# Side-chain swaps in an antibody Fv modelled against an isopropylmalate isomerase subunit

Target, from the large subunit of *Lentisphaera* isopropylmalate isomerase: MTINFNGKAMSFDSALSIAELLAYVEVDSQRMGIALCLNLEVLPKETWDNTLLSDQDRIDLVVAAPGG

Starting Fv, heavy chain (HC, VH) and light chain (LC, VL): VH: EVQLQQSGAELVKPGASVKLSCTASGFTISSYIIHWVKQRPEQGLEWIGRILLFTGNTKYDPKFQGKATITADTSSNSAYLQLSSLTSEDTAVYYCSRLNPKNIIDYWGQGTLVTVSA VL: DIQMTQSPSSLSASLGGKVTITCKASQDIENYLAWYQHKPGKGPRLLIHYASTLQPGIPSRFSGSGSGRDYSFSISNLEPEDIATYYCLQLYSSPTFGGGTKLEIK

The target site spans strand residues F5 and K8 to F12, loop residues D13 to L16 and E26, and a helical stretch carrying E20, A23, Y24 and V25. It combines aromatic and aliphatic surface with acidic side chains, and the starting Fv meets it through the three HC CDR loops.

All structures and binding outcomes here are computed, not measured. Each round is compared with the parent sequence, the best design up to that point. Numbering runs sequentially along each chain, not by an antibody scheme.

## HC Y32→D and N100→L

HC Y32, in CDR-H1, rests against target F12 and hydrogen-bonds to the target D13 backbone. HC N100, in CDR-H3, only grazes target Y24. Our model estimates that the pair sharply diminishes binding, and it finds no reliable placement. Aspartate removes a ring and brings negative charge near target D13, a plausible cost, though the leucine may contribute.

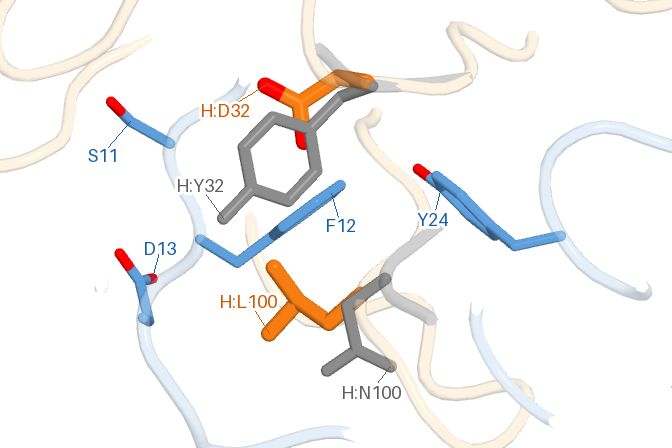
HC Y32→D and N100→L overlaid on the parent pose near target F12, D13 and Y24, with old side chains gray, new ones orange and target residues blue. Here and below, any dashes link polar atoms that lie close in one sampled model; the text follows the consensus of the predictions, so the two can differ.

## HC N100→T and K102→S

HC N100 brushes target Y24, while HC K102, also in CDR-H3, forms a salt bridge with target E20 and a hydrogen bond to the target A15 backbone. Predicted binding deteriorates after these swaps. The threonine stays marginal, and the serine hardly reaches target E20. Although HC S31 gains contact with target S11, the lost polar links probably weigh more.

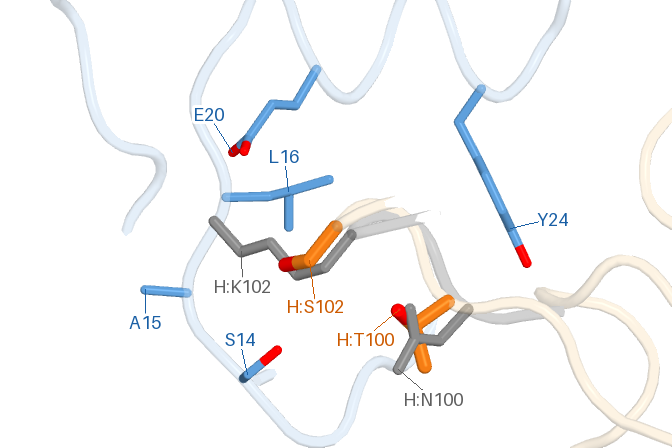
HC N100→T and K102→S beside target A15, E20 and Y24.

## HC S31→G and L52→G

HC S31, in CDR-H1, lies against target M10 and F12 and hydrogen-bonds to the target S11 backbone. HC L52, in CDR-H2, contacts target V25 and E26. This variant is expected to bind far more weakly than the parent sequence, and its pose is uncertain. Glycines give up both side chains and may loosen the loops.

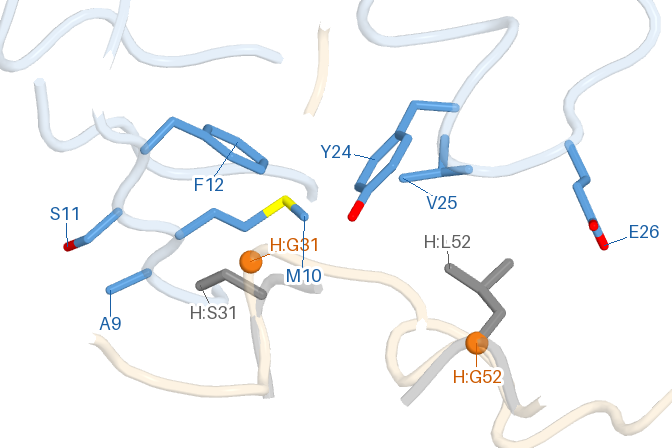
HC S31→G and L52→G overlaid on the parent pose near target M10, S11, V25 and E26.

## HC L52→Y and N57→R

HC L52 sits against target V25 and E26, and HC N57, further along CDR-H2, skims target E26. After these swaps, the Fv is predicted to bind much more loosely. No dependable complex emerges, so contacts cannot explain the loss or assign it to either swap.

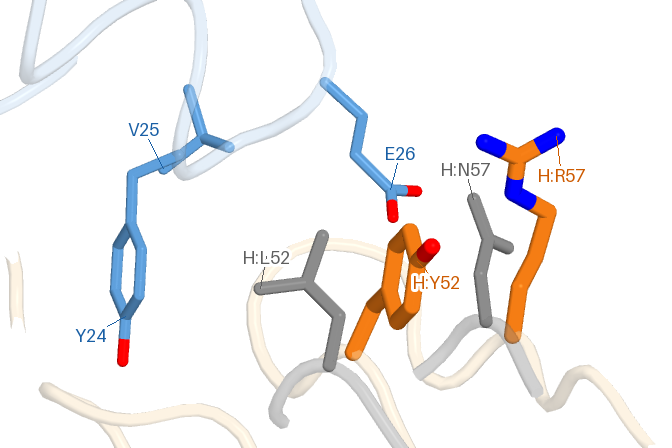
HC L52→Y and N57→R overlaid on the parent pose near target V25 and E26.

## HC S31→T and L52→G

HC S31 meets the target strand from M10 to F12, and HC L52 covers target V25 and E26. The variant is annotated as strongly affinity-lowering in the prediction, with no settled pose. Threonine keeps a hydroxyl, yet the pair fares poorly like the double glycine, casting suspicion on their shared loss of the HC 52 side chain.

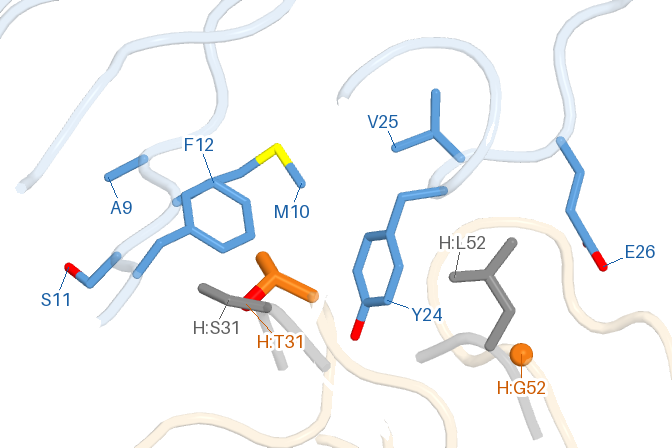
HC S31→T and L52→G beside target M10, S11, V25 and E26.

## HC F54→Y and N57→Y

HC F54, in CDR-H2, nestles among target F5, K8, M10 and V25, while HC N57 is peripheral to target E26. Our model estimates greatly diminished binding and cannot place the Fv with confidence. A hydroxyl may suit the largely nonpolar surroundings of HC 54 poorly, but the second tyrosine could also be responsible.

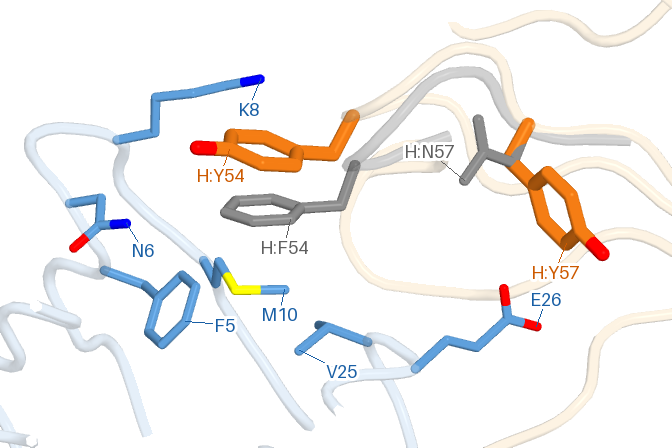
HC F54→Y and N57→Y overlaid on the parent pose near target F5, M10, V25 and E26.

## HC I29→L and K102→S

HC I29 has no persistent target contact, whereas HC K102 links target A15 and E20. Computed binding deteriorates severely, and the pose becomes unreliable. The serine variant kept its pose when paired with HC N100→T, so the leucine may add a penalty, perhaps by reshaping CDR-H1.

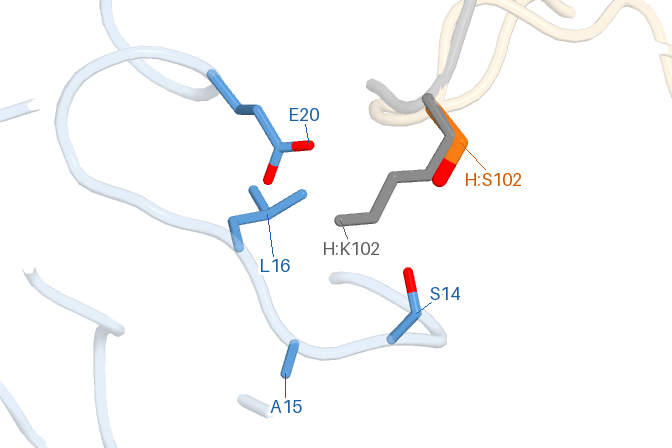
HC K102→S overlaid on the parent pose near target A15, L16 and E20.

## HC I33→K and L52→K

HC I33, in CDR-H1, touches target Y24 and hydrogen-bonds to it through its own backbone. HC L52 contacts target V25 and E26. This variant is predicted to show stronger binding, and it becomes the parent sequence.

Both lysines form salt bridges with target E26, which already pairs with HC R50. HC K33 keeps the earlier contacts and adds a hydrogen bond to the target Y24 backbone. HC F54 shifts from target F5 and K8 toward Y24, and HC D106 no longer sits near the like charge of target D13. Better charge pairing is the likely benefit, though neither lysine is tested alone.

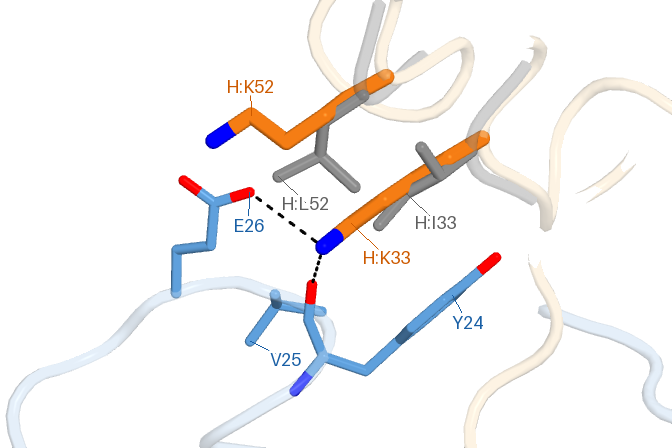
HC I33→K and L52→K beside target Y24, V25 and E26.

## HC K33→Y and N100→T

HC K33 engages both target Y24 and E26, while HC N100 is at the fringe of target Y24. After these swaps, the Fv is expected to bind far more loosely and lacks a credible pose. Tyrosine cannot replace the salt bridge and may crowd target Y24, although the threonine's share is unknown.

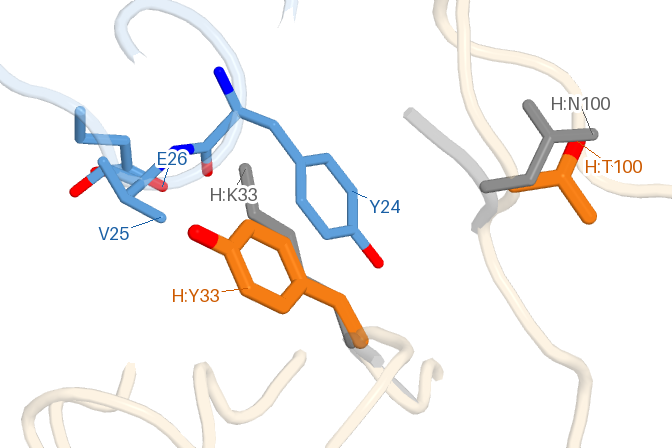
HC K33→Y and N100→T overlaid on the parent pose near target Y24 and E26.

## HC S31→T and F54→I

HC S31 lies along target M10, S11 and F12, and HC F54 now contacts target M10, Y24 and V25. The prediction marks this variant as strongly affinity-lowering and leaves its placement unresolved. Both replacements branch close to the backbone, which may fit poorly here, and isoleucine lacks the ring's broad face.

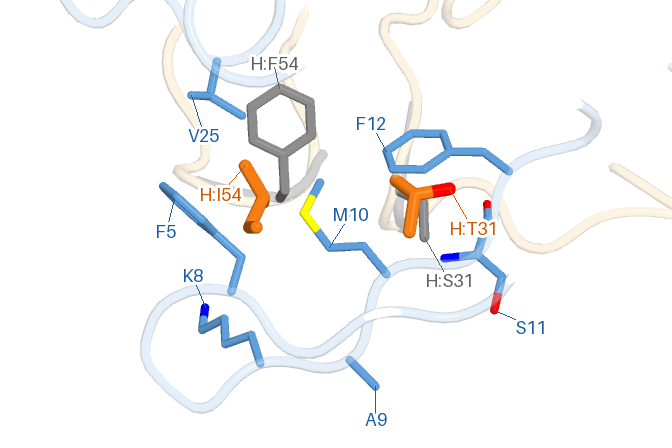
HC S31→T and F54→I overlaid on the parent pose near target M10, S11, F12 and V25.

## HC N100→I and P101→F

HC N100 grazes target Y24, and HC P101 fits among target F12, L16 and Y24. Our model estimates a steep fall in binding, without a trustworthy complex. Losing proline may relax the CDR-H3 shape that this nonpolar patch accepts, but the isoleucine's effect cannot be separated.

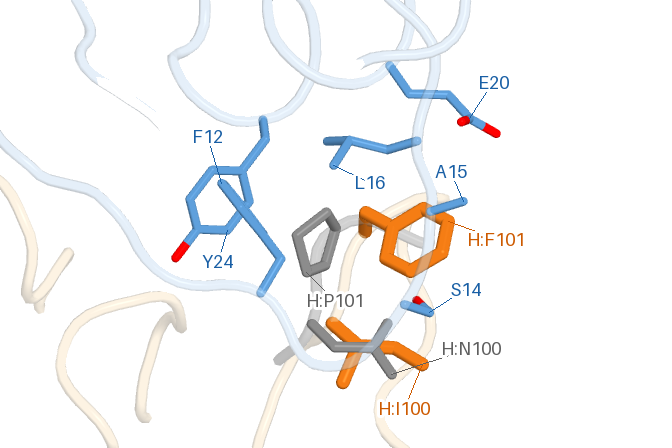
HC N100→I and P101→F beside target F12, L16 and Y24.

## HC K52→F and K102→H

HC K52 pairs with target E26. HC K102 pairs with target E20, touches target L16 and hydrogen-bonds to the target A15 backbone. Predicted binding improves, and both swaps enter the parent sequence.

HC F52 settles against target M10, Y24 and V25, while HC F54 returns to target F5 and K8. HC H102 keeps the links to target A15 and L16 and hydrogen-bonds to target S14 and E20. The backbone bond to target Y24 passes from HC L99 to HC S31. Added nonpolar contact and hydrogen bonding apparently outweigh the lost salt bridges, perhaps because HC K33 and R50 still serve target E26. Ring size alone therefore seems not to explain the earlier HC L52→Y result.

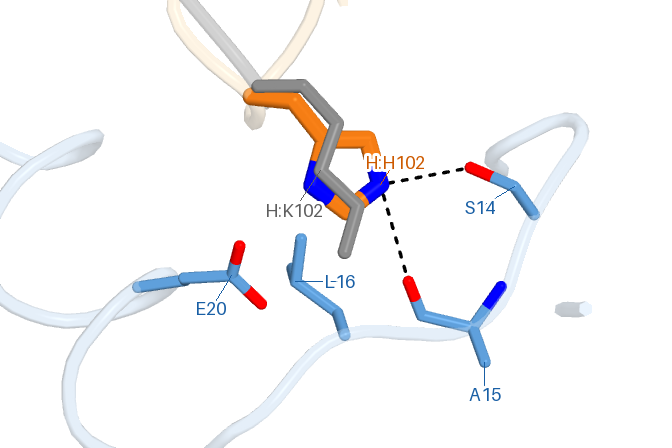
HC K102→H beside target S14, A15, L16 and E20.

## HC S31→I and R98→Y

HC S31 hydrogen-bonds with target S11 and Y24, and HC R98, in CDR-H3, forms a salt bridge with target D13. The variant is expected to bind much more weakly than the parent sequence, with no well-defined pose. It removes both a hydroxyl and the counter-charge to target D13, and either could matter.

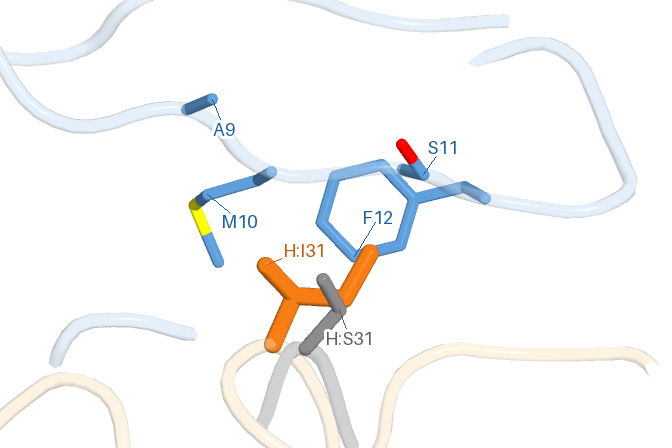
HC S31→I overlaid on the parent pose near target M10, S11 and F12.

## HC R50→K and F54→H

HC R50, in CDR-H2, pairs with target E26. HC F54 contacts target F5, K8, M10 and V25, and its backbone hydrogen-bonds to target K8. After these swaps, the modelled Fv binds far more loosely, and its position is in doubt. Lysine keeps the charge but not arginine's geometry, while histidine may be too polar for the patch.

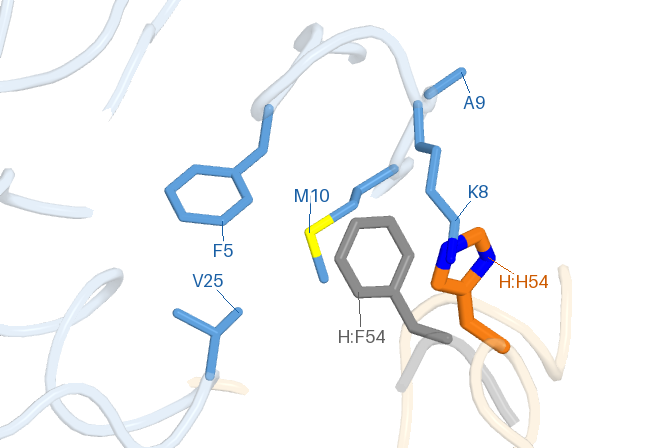
HC F54→H overlaid on the parent pose near target F5, K8, M10 and V25.

## HC N100→T and P101→V

HC N100 skims target Y24, and HC P101 meets target F12, L16 and Y24. This variant is annotated as strongly lowering predicted affinity. Both new residues keep the old contacts, and HC D106 again approaches target D13. That repulsion or the loss of proline's rigidity may contribute, but the contacts do not account for so large a drop.

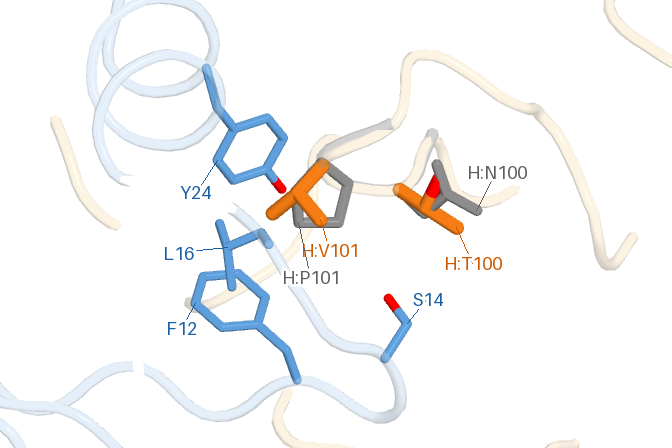
HC N100→T and P101→V beside target F12, L16 and Y24.

## HC N57→T and N103→F

HC N57 brushes target E26, and HC N103, in CDR-H3, has no steady target partner. Our model estimates that the pair boosts binding, and both swaps are kept.

HC F103 lies against target A23 and Y24, extending nonpolar contact along the helix. HC T57 makes no lasting contact, but nearby HC K59 gains a salt bridge with target E26. The backbone bond to target Y24 returns from HC S31 to HC L99. Either swap could underlie the gain.

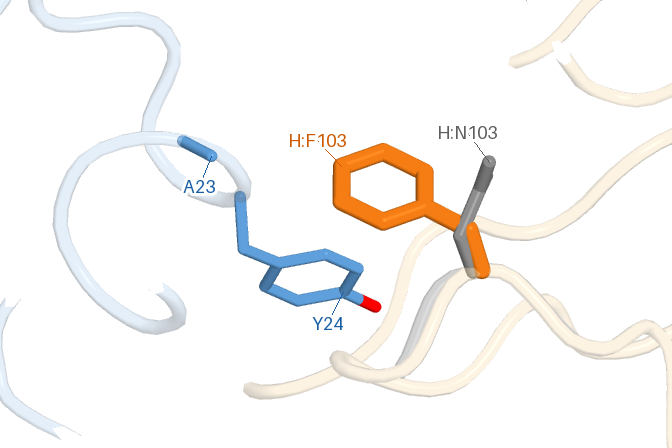
HC N103→F beside target A23 and Y24.

## The resulting design

The best design carries HC I33→K, L52→F, N57→T, K102→H and N103→F, with the LC unchanged. It is predicted to bind far better than the starting Fv, with a confidently modelled interface.

Final sequence: VH: EVQLQQSGAELVKPGASVKLSCTASGFTISSYKIHWVKQRPEQGLEWIGRIFLFTGTTKYDPKFQGKATITADTSSNSAYLQLSSLTSEDTAVYYCSRLNPHFIIDYWGQGTLVTVSA VL: DIQMTQSPSSLSASLGGKVTITCKASQDIENYLAWYQHKPGKGPRLLIHYASTLQPGIPSRFSGSGSGRDYSFSISNLEPEDIATYYCLQLYSSPTFGGGTKLEIK

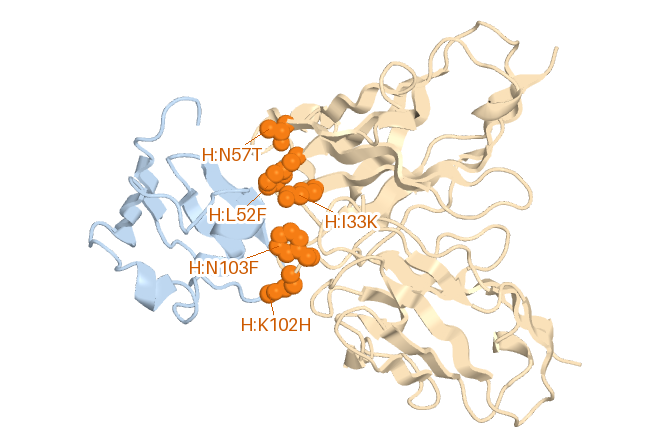
The whole final complex, with the target pale blue, the Fv pale orange and side chains that differ from the start as orange spheres.

## What the predictions favor

The predictions favor nonpolar rings around target Y24 and its neighbors: HC F52 against target M10, Y24 and V25, HC F54 reaching target F5, HC P101 by target F12 and L16, and HC F103 on the helix. HC Y32 covers target F12, beside a small, polar HC S31 that bonds to the target strand.

The acidic residues call for complementary partners. HC K33, R50 and K59 surround target E26, and HC R98 pairs with target D13. HC 102 appears to need a polar side chain long enough to reach target A15 and E20, but not necessarily a salt bridge.

The predictions disfavor variants with glycine at HC 52, serine at HC 102, aspartate at HC 32 or tyrosine at HC 33. Every variant replacing HC S31, F54, N100 or P101 also fares worse. Since all swaps come in pairs, these are cautions about combinations, not isolated effects of single residues.